Biochemist: What are the sequences?
The target, regulatory protein RecX from Eubacteriales: MPGEEFRRAREKAYRLLACRPRSTAEIFCRLQRCGFAEPVIQEVLSFLQEYGLVDDRAFARDWVNWRLSANPRGREGLFRELRARGVSREVIAETLEELDDGKEYATALSLAQKKVGREGAAYPRHKLAAFLRRRGFSPEIIYRVCQSLSVGNCLDI
The starting 76-residue minibinder: MSERERARDRRRIFEELRRKYKNPQLLRILRAILDELADYPAEEASRRIEAFLAEAGDGYADGPFGSDDDDDDDDD

Predicted structure:
Amino acid sequence: MPGEEFRRAREKAYRLLACRPRSTAEIFCRLQRCGFAEPVIQEVLSFLQEYGLVDDRAFARDWVNWRLSANPRGREGLFRELRARGVSREVIAETLEELDDGKEYATALSLAQKKVGREGAAYPRHKLAAFLRRRGFSPEIIYRVCQSLSVGNCLDI
Amino acid sequence: MSERERARDRRRIFEELRRKYKNPQLLRILRAILDELADYPAEEASRRIEAFLAEAGDGYADGPFGSDDDDDDDDD
């Protein structure tokens, strides 16, 4: 039968999960900060995973969907954010492979169009590239966006 | 009270919760709590559920991760 420490840790995890989805690492860290012993935390995590209450693949998909609808990032930015949440590289790679390559470019182009505004092609290329780099877009995508907007006096066909 | 009656009561409680709440994560939590209380009277199960819901509040009000509070540290 589960002990009292296990039941208290599980109850805490329930409250955390009722607020929003959490990664395995997030639950572990929060329970550790509460002072629960690591073996008890592992038992709780095993229970939560079996009950479908914690699932890092589902968490990563939910995070990406949310991020792209709210404040979009390129694949490299999404990778950094998910790593900061403790999601494994393998799970992140699986999640990011599901993204449409054309959609990533269109997102970068839309962000860039808003950034350059009325300046258009007169907007400094290095500033636009830095902005997109901070948003996690690859150099290849940044180059294509700058070509499409003719930033830096390069014209695209 | 028989096990059959307790089981029917727990099923009725969960069906009421399913009609009231649309959040799948919350419903899974409430199901887990009900399963933990399988050997208890329905009144005890209902009290535990009500106590949990009173503490949980209105999660997911602005989507699963809120608007910008977790990782929006980009300054430029």
């Amino acid at each position: 039968m589960p002990g009292e420490e296990f039941r208290r840790a599980r109850e805490k995890a329930y409250r955390l999960l009722a607020c929003r989805p959490r990664s395995t690492a997030e639950i572990f860290c929060r329970l550790q900060r509460c002072g629960f012993a690591e073996p008890v935390i592992q038992e709780v995590l095993s229970f939560l995973q079996e009950y479908g209450l914690v699932d890092d693949r589902a968490f990563a998909r939910d995070w990406v969907n949310w991020r792209l609808s709210a404040n979009p990032r390129g694949r490299e930015g999404l990778f950094r954010e998910l790593r900061a949440r403790g999601v494994s590289r393998e799970v992140i790679a699986e999640t990011l492979e599901e993204l449409d390559d054309g959609k990533e470019y269109a997102t970068a182009l839309s962000l860039a169009q808003k950034k350059v505004g009325r300046e258009g092609a007169a907007y400094p290329r290095h500033k636009l590239a830095a902005f997109l780099r901070r948003r996690g877009f690859s150099p290849e995508i940044i180059y294509r966006v700058c070509q499409s907007l003719s930033v830096g006096n390069c014209l695209d066909i | 009270m028989s096990e059959r009656e307790r089981a029917r009561d727990r099923r009725r409680i969960f069906e009421e919760l399913r009609r009231k709440y649309k959040n799948p994560q919350l419903l899974r939590i409430l199901r887990a709590i009900l399963d933990e209380l399988a050997d208890y009277p329905a009144e005890e199960a209902s009290r535990r559920i009500e106590a949990f819901l009173a503490e949980a509040g209105d999660g997911y009000a602005d989507g699963p991760f809120g608007s910008d509070d977790d990782d929006d540290d980009d300054d430029d």

Structural biologist: The binder's second and third helices lie against a helical target surface around Tyr14, Arg15, Ala18 and Tyr51. A loop then reaches target Pro21 and Trp66 and ends in an acidic tail. Every structure and binding outcome here is computed, not measured.

Biochemist: What does the opening round, D39E with S67A, do?

Structural biologist: Predicted binding is about unchanged. Neither loop position holds a steady target contact before or after. The parent, meaning the best design so far, stays.

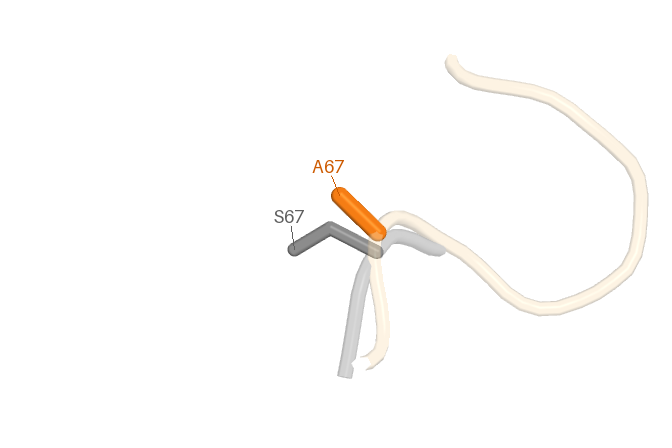
S67A, with no target residue close enough to draw; close-ups show old side chains gray, new ones orange and target residues blue. Here and below, any dashes link polar atoms that lie close in one sampled model; the discussion ignores those that don't recur across predictions.

Biochemist: And L26F with D68A?

Structural biologist: That is predicted to bind worse. On helix 2, Phe26 gains packing on target Ala18, but the binder shifts and its Ile29 leaves target Tyr14 and Ala18. Loop position 68 stays unengaged, so the bulky ring may be responsible.

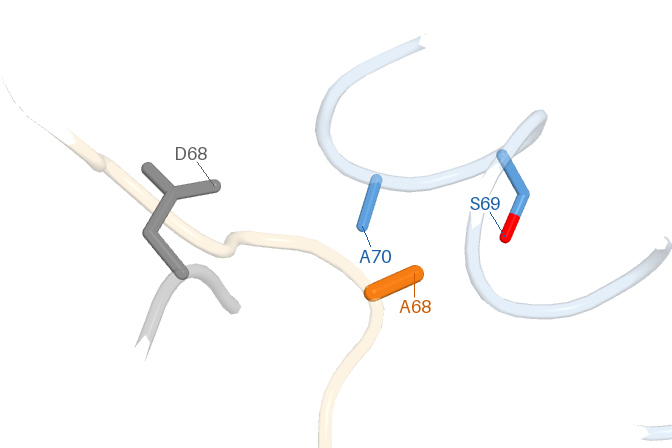
D68A near target Ser69 and Ala70, with the old binder overlaid on the new pose.

Biochemist: R48N with D76E?

Structural biologist: The pair is computed to be unfavorable. Position 48 on helix 3 has no steady contact either way. The binder moves, and its tail tip grazes target Lys12 instead of Phe131, Arg134 and Arg135. Such faint contacts explain little.

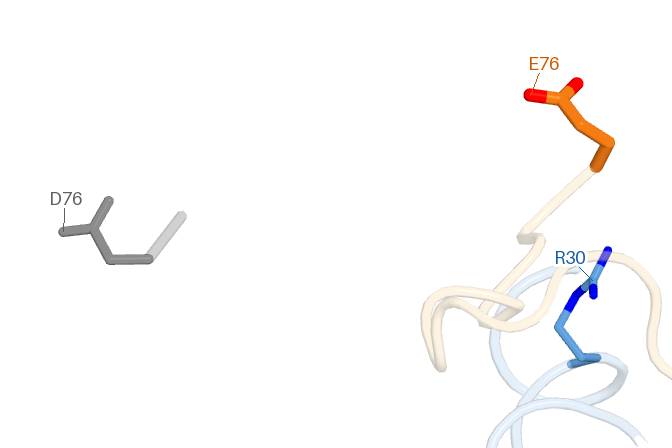
D76E near target Arg30, with the old binder overlaid on the new pose.

Biochemist: What about R31V with F65I?

Structural biologist: Binding is predicted to be worse. Val31 on helix 2 gives up a glancing contact with target Tyr51. In the loop, Ile65 keeps the target pocket of Pro21, Phe59, Asp62, Trp63 and Trp66 but loses Arg20, and the pose shifts. Isoleucine may fit this aromatic pocket less well than a flat ring.

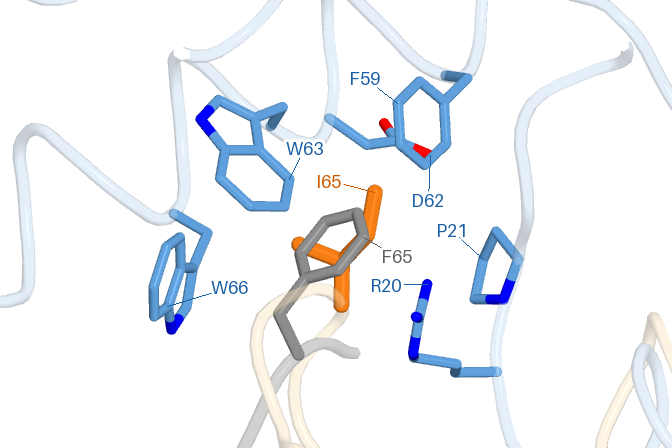
F65I among target Arg20, Pro21, Phe59, Asp62, Trp63 and Trp66.

Biochemist: I33L with E36D, both on helix 2?

Structural biologist: They are computed to be neutral. Leu33 packs on target Tyr14 as isoleucine does. The shorter Asp36 loses packing but keeps the salt bridge to target Arg10 and the hydrogen bond to Tyr14.

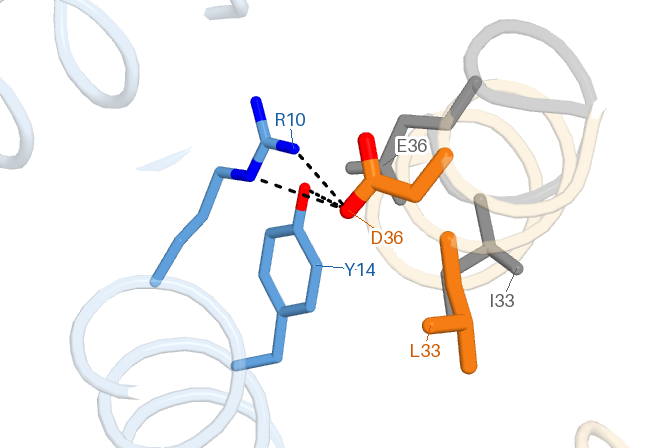
I33L and E36D beside target Arg10 and Tyr14.

Biochemist: A56V with D68A?

Structural biologist: This design is predicted to bind better and becomes the parent. On helix 3, Ala56 only brushes target Ala18, whereas valine packs on Ala18 and Arg15, which binder Phe52 relinquishes. Position 68 still has no steady contact. The added methyl groups plausibly fill a gap, though neither substitution is tested alone.

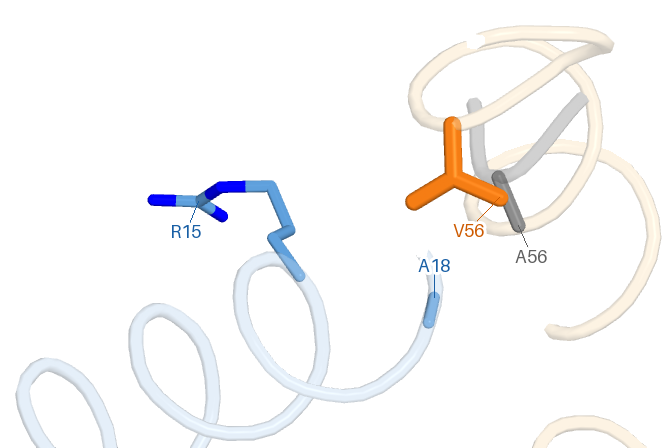
A56V beside target Arg15 and Ala18.

Biochemist: D71E with D76Q, in the tail?

Structural biologist: The prediction hardly moves. Position 71 trades a hydrogen bond to target Asn71 for a brush with Arg73, and Gln76 loses the parent's salt bridge to target Arg134. Both bonds look dispensable.

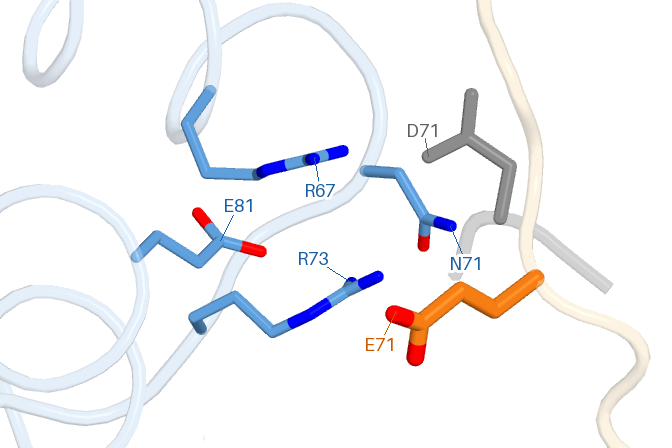
D71E near target Arg67, Asn71, Arg73 and Glu81.

Biochemist: L26N with A32R, on helix 2?

Structural biologist: Computed binding stays level. Asn26 packs on target Ala18, which leucine only skims. Arg32 keeps alanine's packing on target Tyr14 and Tyr51, perhaps through its aliphatic stem, while binder Asp35 loses its hydrogen bond to Tyr51.

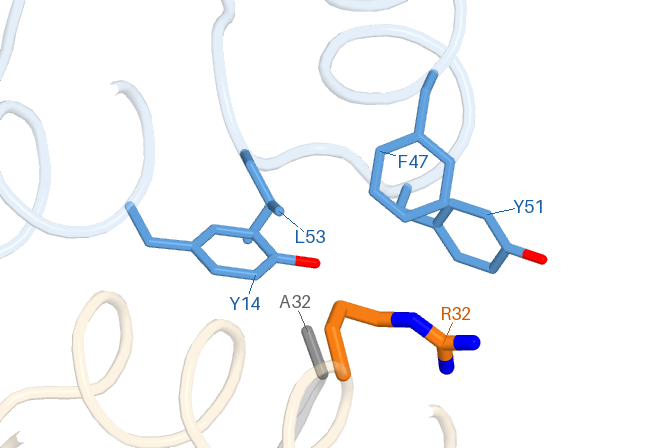
A32R beside target Tyr14, Phe47, Tyr51 and Leu53.

Biochemist: G59L with D76E?

Structural biologist: Together they are computed to be unfavorable. Leu59 adds loop packing on target Ala18 and Cys19. Glu76 loses the bridge to target Arg134, but so does Gln76, without penalty. The contacts leave this unexplained; the loop may need glycine's flexibility.

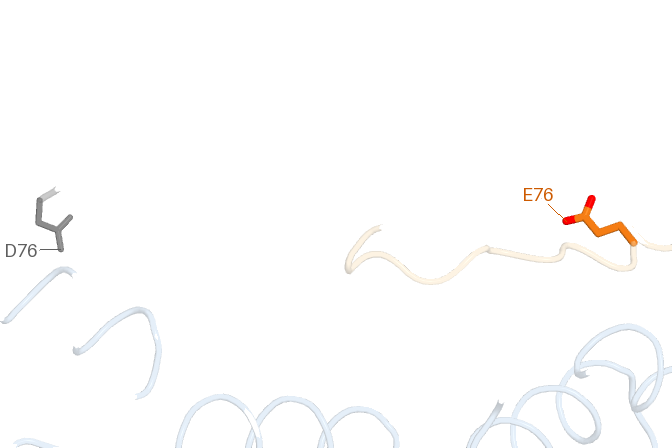
D76E with the old binder overlaid on the new pose and no target residue close enough to draw.

Biochemist: V56M with F65W?

Structural biologist: The design is predicted to bind worse. Met56 keeps target Ala18 but loses Arg15, while Trp65 touches the same pocket residues as phenylalanine. Compact valine may suit helix 3 better, or the larger ring may crowd the pocket.

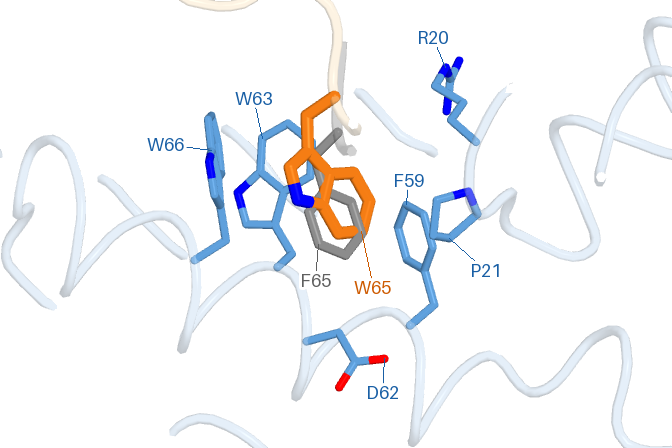
F65W among target Arg20, Pro21, Phe59, Asp62, Trp63 and Trp66.

Biochemist: I29Y with F52L?

Structural biologist: That is predicted to bind far worse. On helix 2, Tyr29 abandons target Tyr14, Leu17 and Ala18, packing on Tyr51 and Leu53. On helix 3, Leu52 loses phenylalanine's hold on target Glu11 and Tyr14. The pose shifts, and binder Ala32 and Ile33 also leave Tyr14, so the hydrophobic center seems to come apart.

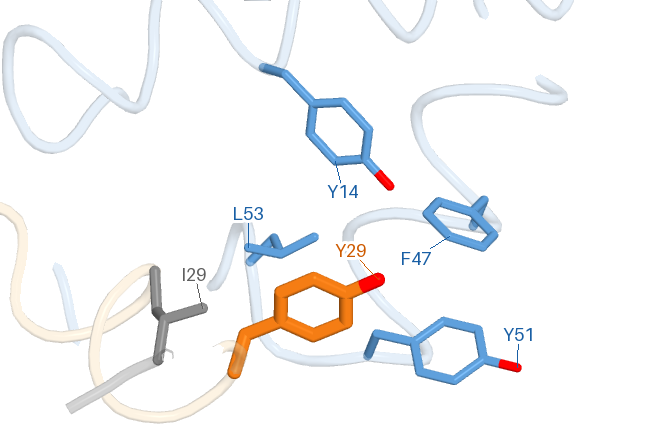
I29Y near target Tyr14, Phe47, Tyr51 and Leu53, with the old binder overlaid on the new pose.

Biochemist: A32S with Y60Q?

Structural biologist: These are computed to be unfavorable. Ser32 swaps packing on target Tyr14 and Tyr51 for a hydrogen bond to Tyr14, and in the loop Gln60 loses tyrosine's packing on target Ala18 and Cys19. Reduced nonpolar contact is a likely cause.

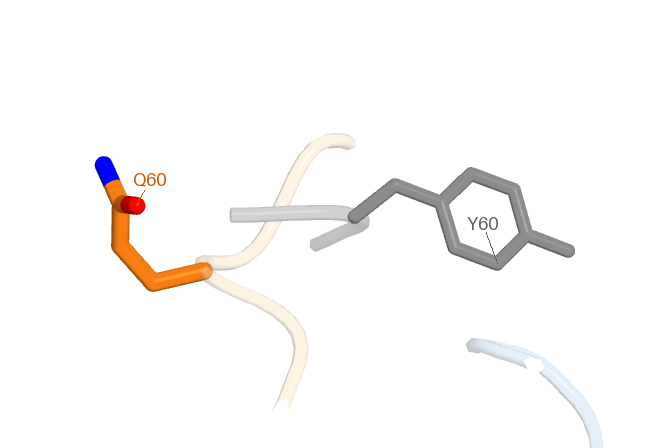
Y60Q with the old binder overlaid on the new pose and no target residue close enough to draw.

Biochemist: D73E with D75N?

Structural biologist: Predicted binding is much the same. These tail positions lose a salt bridge to target Arg135 and a faint contact with Lys115. Exposed charge pairs on a flexible tail probably add little.

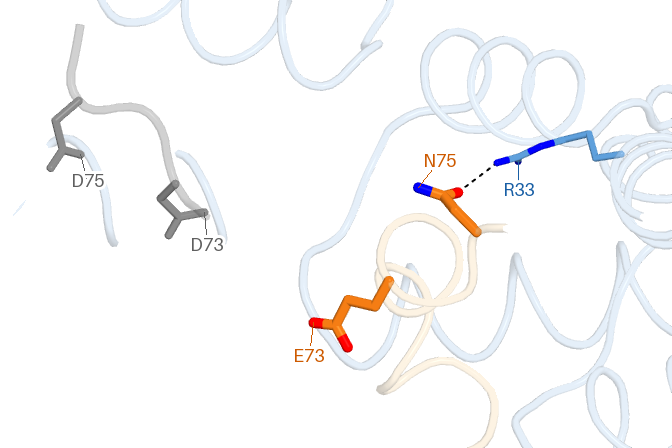
D73E and D75N near target Arg33, with the old binder overlaid on the new pose.

Biochemist: F65V with G66Y?

Structural biologist: This round is predicted to bind worse. Val65 leaves the pocket and just grazes target Cys19 and Arg20. Binder Tyr66 takes its place, where glycine has no steady contact, and the pose shifts. A ring supplied from the neighboring position apparently fails to compensate.

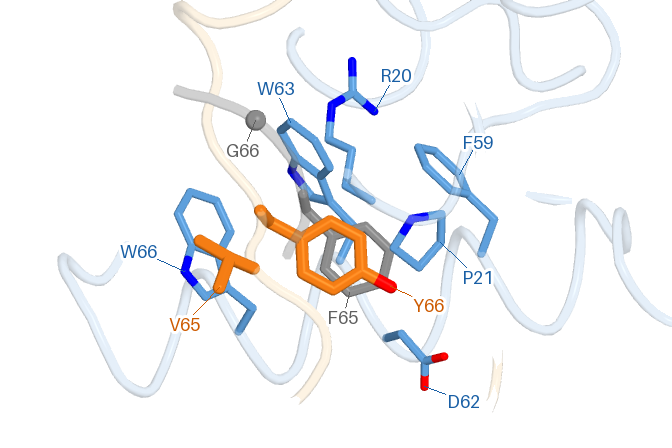
F65V and G66Y near target Pro21, Phe59, Trp63 and Trp66, with the old binder overlaid on the new pose.

Biochemist: I29V with E36D?

Structural biologist: The pair is computed to be favorable and gives the new parent. Val29 keeps target Tyr14, Leu17 and Ala18 but releases Leu53. Asp36 retains its bonds to target Arg10 and Tyr14, and binder Gln25 gains a hydrogen bond to the backbone of target Leu17. Shorter side chains may let helix 2 settle closer. E36D is neutral alongside I33L, which points toward valine without isolating it.

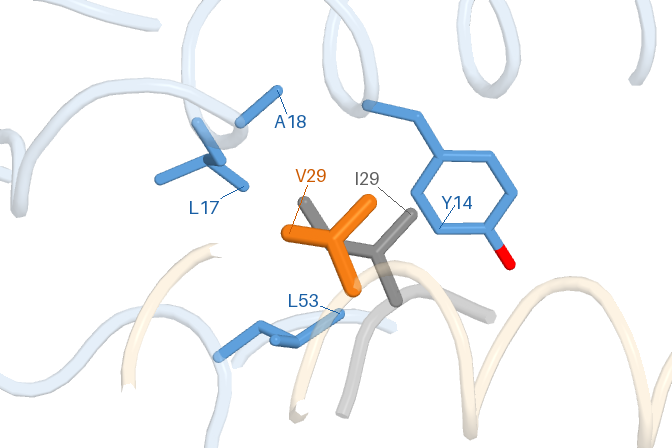
I29V beside target Tyr14, Leu17, Ala18 and Leu53.

Biochemist: D69E with D71E?

Structural biologist: No real change is predicted. Both tail positions keep their charge, and neither holds a steady contact before or after.

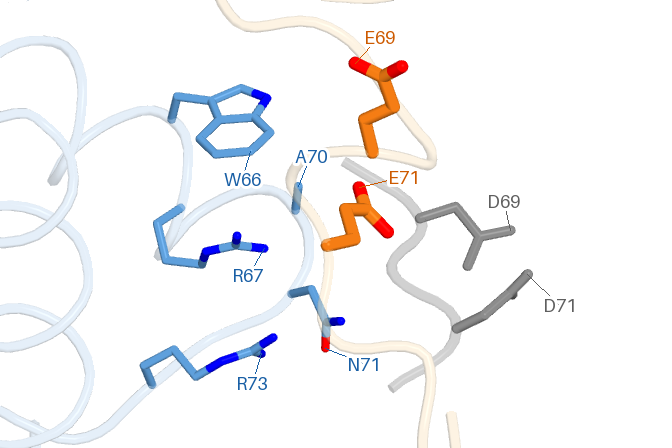
D69E and D71E near target Trp66, Arg67, Ala70, Asn71 and Arg73.

Biochemist: E55D with A68S?

Structural biologist: The computed result is a tie. On helix 3, Asp55 keeps the salt bridge to target Arg15 but loses the packing, so charge may matter more than length. In the loop, Ser68 loses the contacts alanine makes in this parent with target Ala70 and Asn71.

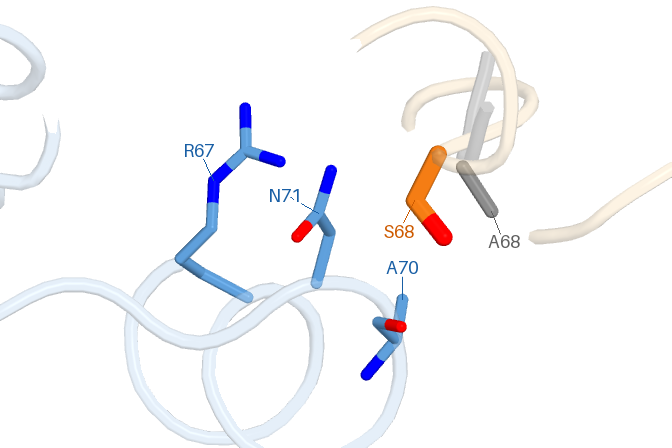
A68S near target Arg67, Ala70 and Asn71.

Biochemist: Which design comes out best?

Structural biologist: The one carrying A56V, D68A, I29V and E36D, which is predicted to bind better than the start, with a confidently modelled interface: MSERERARDRRRIFEELRRKYKNPQLLRVLRAILDDLADYPAEEASRRIEAFLAEVGDGYADGPFGSADDDDDDDD

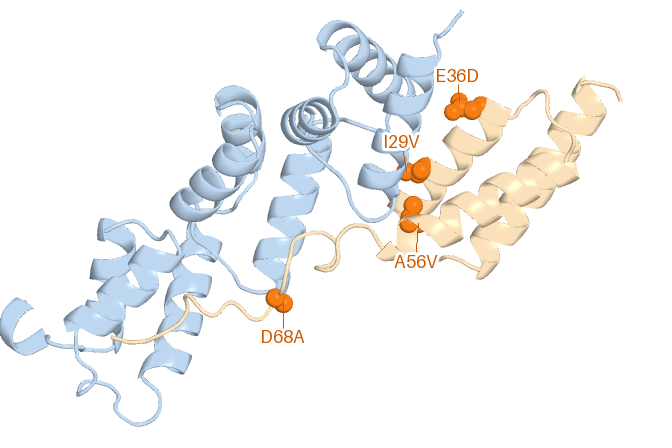
The whole final complex, with the target pale blue, the binder pale orange and side chains that differ from the start as orange spheres.

Biochemist: So what does this target want from a binder?

Structural biologist: The predictions favor close nonpolar packing around target Tyr14 and Ala18: valine at binder positions 29 and 56, phenylalanine at 52, isoleucine or leucine at 33, and a residue that can pack at 32. They favor keeping acids at 36 and 55, opposite target Arg10 and Arg15, where either length serves. In the loop, they favor Tyr60 and Phe65, the latter seated in the target's aromatic pocket.

Designs with large rings at 26 or 29, leucine at 59, or any of the replacements tried at 65 are predicted to bind worse, though each carries a second substitution that could share the blame. The tail's individual salt bridges appear expendable, and reshuffling its acids brings no computed gain.